Nanobody design against a phage Holliday junction resolvase

The target was a phage Holliday junction resolvase from Bacillales incertae sedis, a type of enzyme that cuts four-way DNA junctions. The sequence used may represent just one domain of the protein.

Target sequence: MKTFAGTIRFFVEGVPVPKARPRVVRRPNGSAYAYTPKRTREWEELIAWVARQKIEKPFEGPVRMELTFFLPRPKNGKSPFPVHRFDADNLGKSAIDALNGVAVVDDGQIVELIIRKRYGDPAGVKIEIEAL

The site lay mostly on a helical face running from target Arg41 to Gln53, with Trp49 and Leu46 exposed among charged and polar side chains. Beside it were a second helical stretch, containing Asp97 and Ala98, and a loop from Asn100 to Val102. The binder was a nanobody of 119 residues, numbered here sequentially along the chain rather than by an antibody scheme.

Starting sequence: QVKLQESGGGLVQPGGSLRLSCASSVPLSSINANGWYRQAPGKQRELVAGILSSGYIIYADSVKGRFTISRDDAKNTVFLQMNSLTTEDTAVYYCNAFVFSGGKSQEYWGQGTQVTVSS

Predicted starting complex, target first:
Amino acid sequence: MKTFAGTIRFFVEGVPVPKARPRVVRRPNGSAYAYTPKRTREWEELIAWVARQKIEKPFEGPVRMELTFFLPRPKNGKSPFPVHRFDADNLGKSAIDALNGVAVVDDGQIVELIIRKRYGDPAGVKIEIEAL
Amino acid sequence: QVKLQESGGGLVQPGGSLRLSCASSVPLSSINANGWYRQAPGKQRELVAGILSSGYIIYADSVKGRFTISRDDAKNTVFLQMNSLTTEDTAVYYCNAFVFSGGKSQEYWGQGTQVTVSS
């Protein structure tokens, strides 16, 4: 369901993957290039694809962005929060990179950012973007 | 640059089947996601099915269980098998390619193929 008030909310199902450092690969001629690991790339592709289906036109002005990551609860895990799984900032970086050019024209537009980690089923990320 | 060409549309009776094909000018391995969209007269274009390079698949609720999207990397072709067609499936069907790299995205569209479900 589309919103008319400049707020968009949607969910991307999948086990969240944090941003990893690009790997450096050396070519036979001695030059080097960097690439994103496959798991990170596939997660970013999914976020970008789903966002494109929900967002017809990128936000062009300042936005508030809220990202809530739902991680799978480990067997016998009793903690209320996933304090030993992935850094929240690295999870946020991956999602923001995926949304850049799709949900926003440039990620510099994100002037307010809230990132949460939670346990949840299904695993995924709830994305909320509000024009300010 | 990705060029896409749809084929396989036509006239079919209700309950019938069609298989749409979308030939790509580039290897499918260079495309992050492919989709089939449709636009009926007087309606907005809507996603019918999508398939990511990872194999993740999304269907519109209206076509689940009746339509199947697939990719054939050897043929550089994306397919949409459409079964149990109804008159509500009548539309122009468009193939789409989504290319995502480094936080930028680009989309490419075919010209469309008409599907008409009518007795």

All structures and outcomes described here were computed, and none came from a measurement. In the starting model, the nanobody gathered Ala33, Leu47, Leu52, Ile58 and Phe98 around target Trp49. Its polar contacts included hydrogen bonds from Asn32 and Ser53 to target Glu45, and a salt bridge from Glu107 to target Arg52. Each round made one or more mutations in the best design so far and was judged against that design.

The first round tested Gly103Arg in CDR3, where the glycine only grazed target Asp97, Asn100 and Gly101. The variant scored below the starting design and was dropped. The arginine formed salt bridges with target Asp97 and Asp107, but it also came close to the positive charge of target Lys93. That repulsion, or the loss of glycine's flexibility in the loop, may have outweighed the new charge pairs.

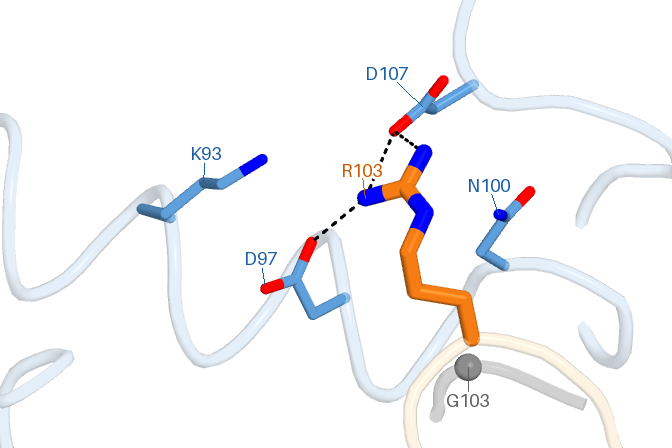
Gly103Arg near target Lys93, Asp97, Asn100 and Asp107, with the old side chain in gray, the new one in orange and target residues in blue. The close-ups each come from a single predicted structure, whose polar contacts are dashed; the text goes by what most predictions agree on, which may be fewer bonds.

Ser53Tyr replaced a CDR2 serine that hydrogen-bonded to target Glu45. The mutation was predicted to diminish binding and was not kept. The tyrosine found no stable contact with the target, so the likely cost was giving up a polar partner for the glutamate and getting nothing in return.

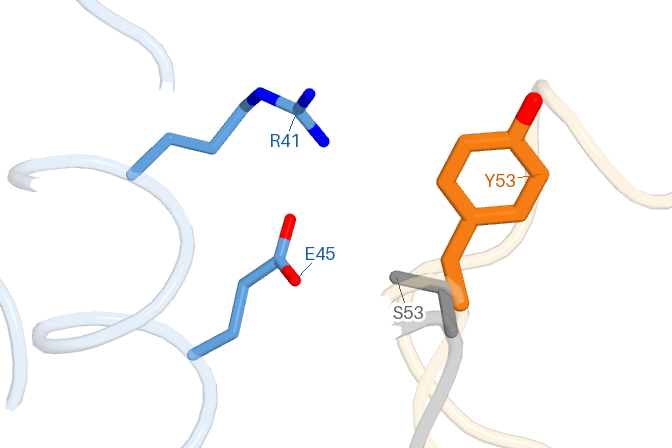
Ser53Tyr with target Arg41 and Glu45.

Asn96Ala changed a residue at the base of CDR3 that had no lasting contact with the target. The result was a poorer predicted binder, and the asparagine stayed. Alanine made no contact either, but the whole pose shifted. Binder Asn32 lost its hold on target Glu45, and Leu47 came away from target Gln53. Binder Leu52 and Ser54 took up contacts with Glu45, while Asp61 moved near the like charge of target Glu13. Asn96 may therefore have helped position the binding loops from behind the interface.

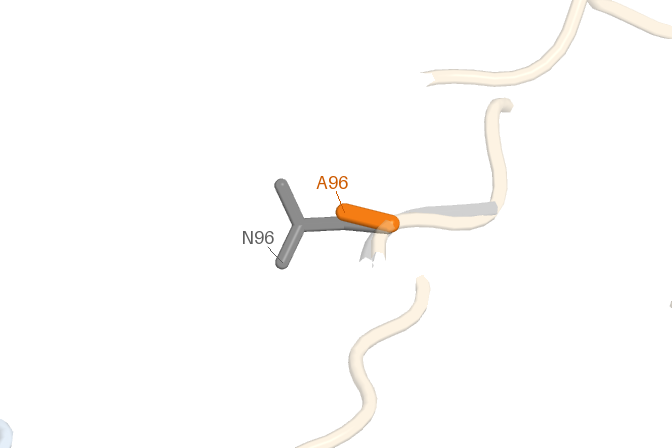
Asn96Ala, with the old binder laid onto the new pose and no target residue near enough to draw.

Tyr56Ile altered a CDR2 residue that rested against target Leu46. This variant scored above the starting design and became the best design so far. The isoleucine touched Leu46 only lightly, and binder Leu47 lost its contact with target Gln53, so the contacts did not explain the gain. A smaller aliphatic side chain may simply have been easier to accommodate beside the leucine than an aromatic ring.

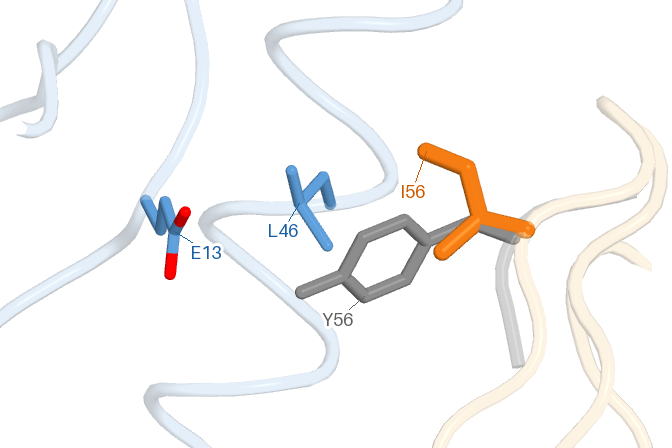
Tyr56Ile with target Glu13 and Leu46.

The next round made Asn32Tyr in CDR1, where the asparagine both lay against target Glu45 and hydrogen-bonded to it. Predicted binding fell sharply, and the mutation was discarded. The tyrosine spread across target Glu45, Ala48 and Trp49 but did not keep the hydrogen bond. CDR3 contacts changed too. Binder Phe100 left target Val102 and Ser105 lost its bond to the backbone of target Gly101, while Lys104 picked up contacts with target Gly101 and the Val105 backbone. The ring probably crowded a spot better suited to a small polar residue.

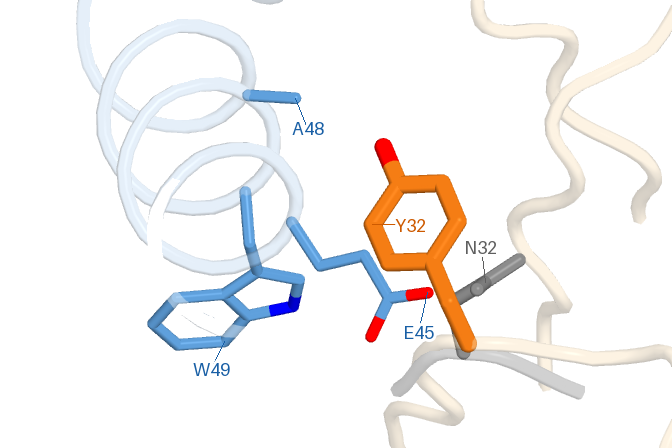
Asn32Tyr with target Glu45, Ala48 and Trp49.

Glu107Lys reversed the charge of the CDR3 glutamate that lay along target Arg52 and formed a salt bridge with it. The variant scored far below the best design so far and was rejected. It could not be placed on the target with confidence, so there were no new contacts to read. The simplest inference was that an attraction to Arg52 had been turned into a repulsion.

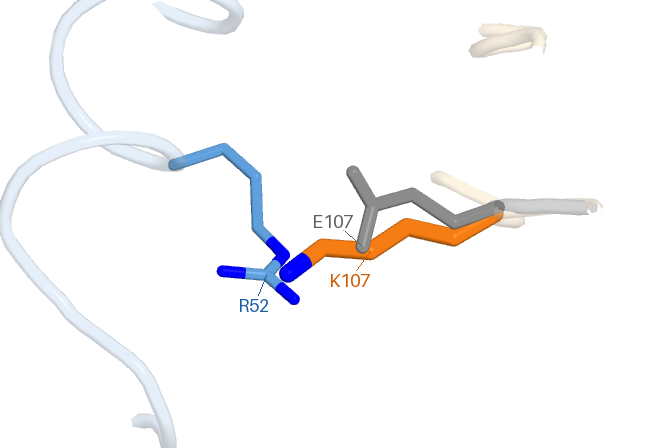
Glu107Lys near target Arg52, with the variant laid onto the earlier design's pose.

Phe100His changed a CDR3 ring that sat against target Glu44, Ala48, Ala98 and Val102. The mutation was predicted to boost binding and was carried forward alongside Ile56. Histidine gave up Glu44 but stayed against the alanines and the valine, and it added hydrogen bonds to the backbone of target Ala98 and Asn100. This part of the target offered exposed backbone next to small nonpolar side chains. A ring able to pack and to hydrogen-bond probably suited it better than a purely hydrophobic one.

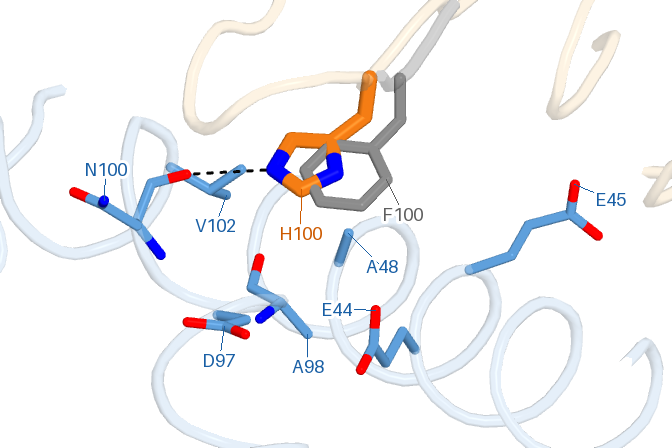
Phe100His with target Glu44, Ala48, Ala98, Asn100 and Val102 among the surrounding residues.

Ile56Leu returned to the binder position facing target Leu46, against which the isoleucine was by then packed. The variant scored about level with the best design so far, and isoleucine was retained. Leucine made the same contact. Together with the earlier replacement of tyrosine, this suggested a preference for a medium-sized aliphatic side chain, with little regard for where it branched.

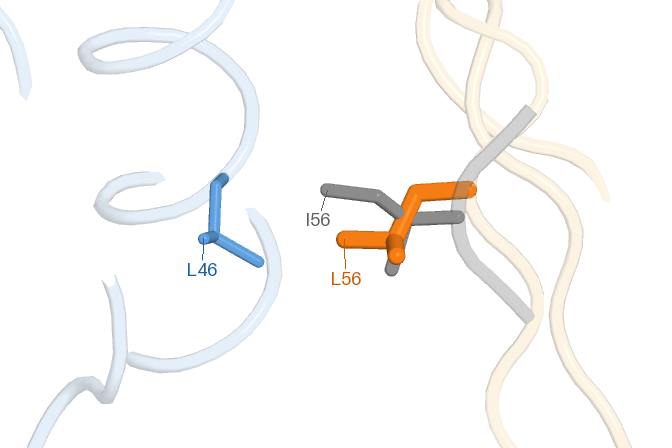
Ile56Leu with target Leu46.

Phe98Tyr added a hydroxyl to the CDR3 ring that lay across target Ala48, Trp49 and Arg52. It gave a much poorer predicted binder and was not adopted. The tyrosine kept Ala48 and Arg52 but lost Trp49. Nearby, binder His100 lost both its bond to the backbone of target Asn100 and its contact with Val102. The ring apparently occupied a close-fitting space where even a hydroxyl was hard to accommodate.

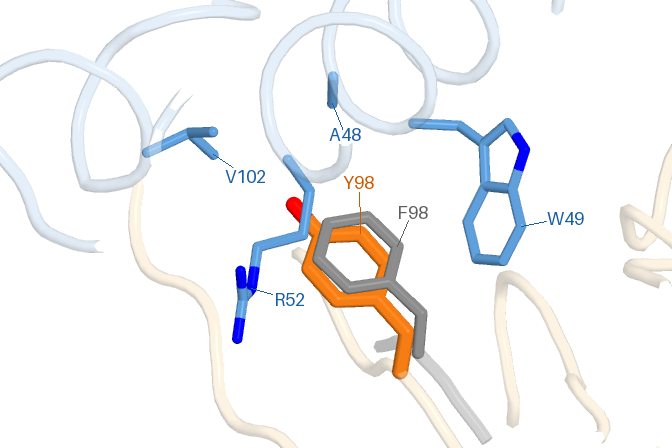
Phe98Tyr with target Ala48, Trp49, Arg52 and Val102.

Gly50Phe/Phe98Tyr/Ser105Tyr combined a CDR2 mutation with two in CDR3. Binder Gly50 had just brushed target Trp49, Phe98 had covered Ala48, Trp49 and Arg52, and Ser105 had hydrogen-bonded to the backbone of target Gly101. The combination was predicted to diminish binding greatly and was set aside. No reliable pose emerged. Phe98Tyr had already been costly alone, so the result could not show whether the added rings at positions 50 and 105 did harm of their own.

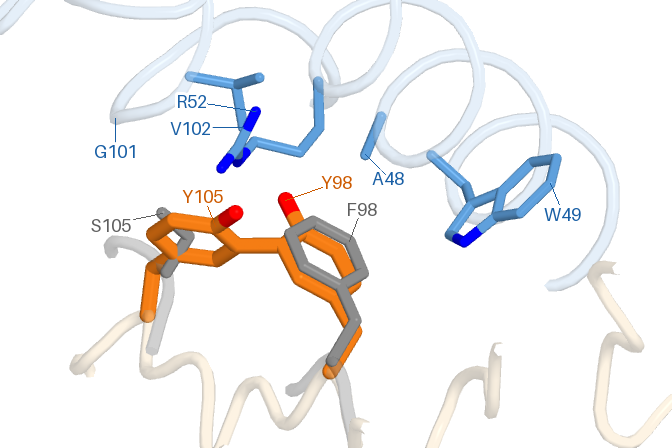
Ser105Tyr and Phe98Tyr near target Ala48, Trp49, Arg52, Gly101 and Val102, with the variant laid onto the earlier design's pose.

Ser54Asn enlarged a CDR2 serine that sat against target Glu42. The variant scored well below the best design so far, by a large margin, and the serine remained. Asparagine touched the same glutamate, and the contacts offered no explanation for so large a drop.

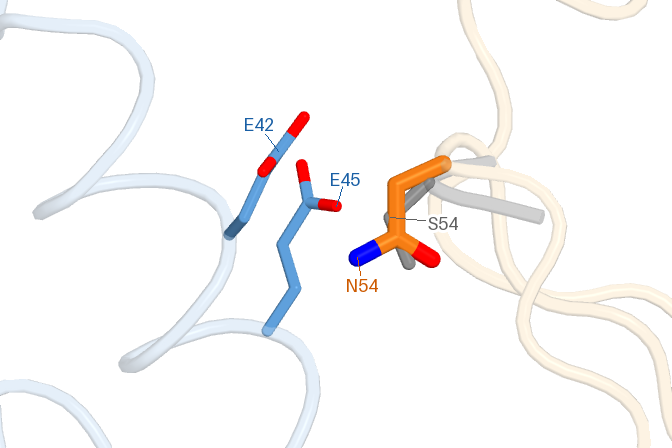
Ser54Asn with target Glu42 and Glu45.

Leu52Phe changed the CDR2 leucine that bridged target Leu46 and Trp49. This was a far poorer predicted binder, and leucine was kept. The modelled complex was too uncertain to give new contacts. Although both side chains are hydrophobic, the larger and more rigid ring may not have fitted the space between those target residues.

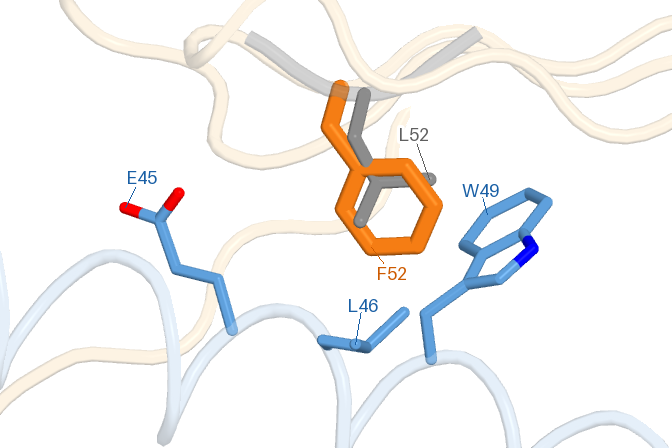
Leu52Phe with target Glu45, Leu46 and Trp49.

Gly50Ala added a methyl group in CDR2, where the glycine had made only glancing contact with target Trp49. It scored above the best design so far and joined Ile56 and His100. The alanine packed against the tryptophan, probably filling a small gap in the nonpolar surface around it. A gap of that size would also be consistent with the earlier result for phenylalanine here, though that mutation was never tested alone.

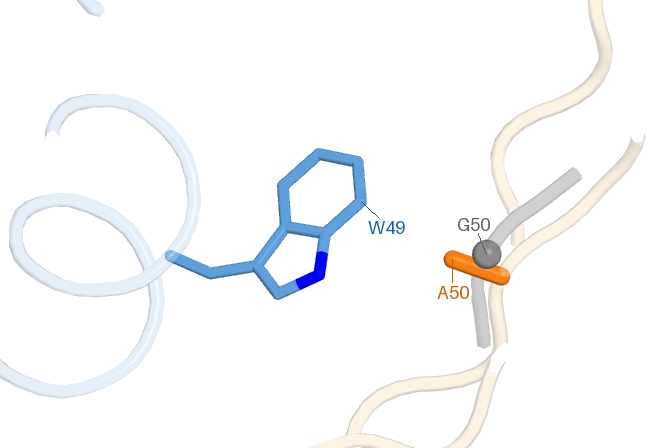
Gly50Ala with target Trp49.

Phe98Arg/Ser105Phe/Glu107Asp altered three CDR3 residues at once. Phe98 had lain on target Ala48, Trp49 and Arg52, Ser105 had bonded to the backbone of target Gly101, and Glu107 had paired with Arg52. Predicted binding dropped steeply, and none of these mutations was kept. The variant had no dependable placement on the target. An arginine at 98 would put positive charge near target Arg52, an aspartate at 107 would have less reach, and a phenylalanine at 105 could not make a side-chain hydrogen bond. Any of these might have contributed.

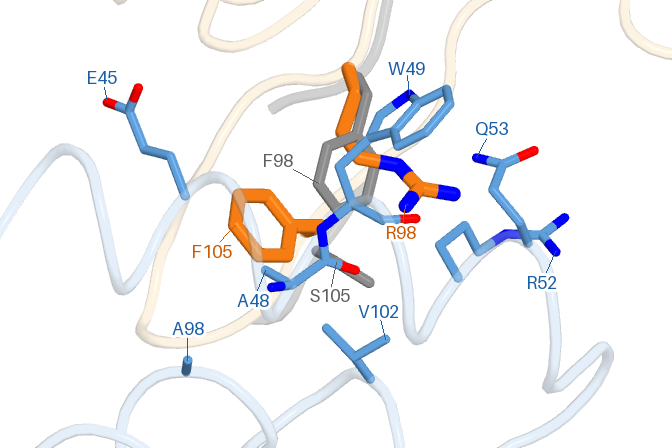
Phe98Arg and Ser105Phe near target Ala48, Trp49, Arg52 and Val102, with the variant laid onto the earlier design's pose.

Asn32Ser/Ser53Arg/Ser105Met made a mutation in each CDR. Binder Asn32 and Ser53 had both hydrogen-bonded to target Glu45, and Ser105 to the backbone of target Gly101. The combination was predicted to boost binding and became the best design so far. Ser32 preserved the packing and hydrogen bond with Glu45. Arg53 formed a salt bridge with that glutamate and lay against target Arg41, despite their like charges. Met105 traded the backbone bond for contact with target Val102, which binder His100 no longer touched. The salt bridge and the new nonpolar contact were both plausible sources of the gain, but no single mutation could be credited.

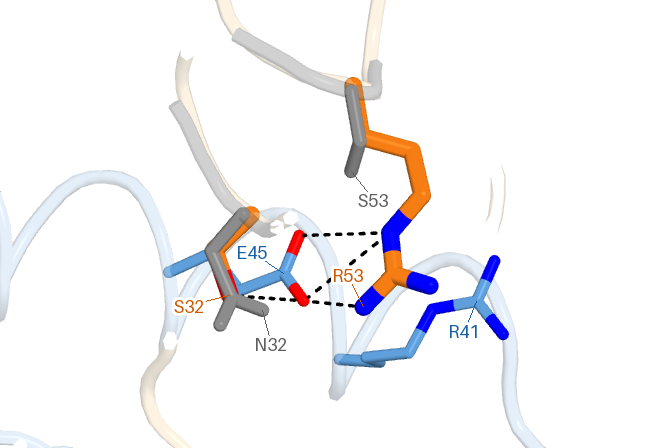
Ser53Arg and Asn32Ser with target Arg41 and Glu45.

Phe98Tyr was then tested in this updated design, where the phenylalanine still covered target Ala48, Trp49 and Arg52. The variant scored below the best design so far, though less severely than before, and was not kept. This time the tyrosine held all of those contacts and added a hydrogen bond to the backbone of Ala48. The contacts alone did not account for the loss, but both single tests suggested that a hydroxyl in this snug, largely nonpolar spot cost more than it returned.

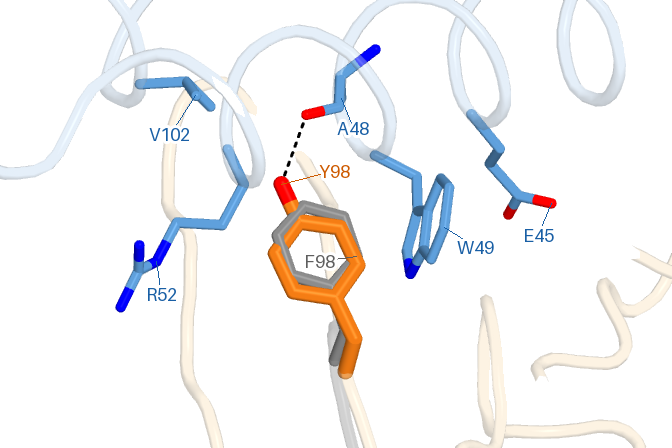
Phe98Tyr with target Glu45, Ala48, Trp49, Arg52 and Val102.

The best design overall carried Asn32Ser/Gly50Ala/Ser53Arg/Tyr56Ile/Phe100His/Ser105Met. It was a far better predicted binder than the starting nanobody, and its interface was modelled with confidence.

Final sequence: QVKLQESGGGLVQPGGSLRLSCASSVPLSSISANGWYRQAPGKQRELVAAILRSGIIIYADSVKGRFTISRDDAKNTVFLQMNSLTTEDTAVYYCNAFVHSGGKMQEYWGQGTQVTVSS

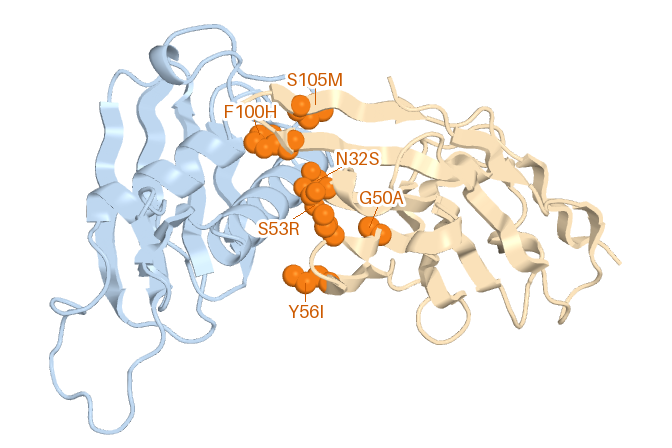
The whole final complex, with the target in pale blue, the binder in pale orange and the side chains that differ from the start as orange spheres.

Overall, the predictions favored a closely fitted nonpolar surface around target Trp49 and Leu46. On the binder, this meant alanine at 50, leucine at 52, isoleucine or leucine at 56 and phenylalanine at 98, supported by Ala33, Leu47 and Ile58. Around that core, they favored a glutamate at 107 facing target Arg52 and a histidine at 100 able to reach the backbone of target Ala98 and Asn100. Target Glu45 was best served by a small polar residue at binder position 32 and a hydrogen-bond donor or positive charge at 53. Ser32 and Arg53, like Met105 against target Val102, were supported only as a set. Binder Tyr37 bonded to target Gln53 in both the starting and final models but was never varied.

The predictions disfavored larger aromatic residues at binder positions 32, 52 and 53, a hydroxyl on the ring at 98, and positive charge at 103 or 107. They also favored leaving Ser54 and Asn96 alone, even though Asn96 had no steady contact with the target.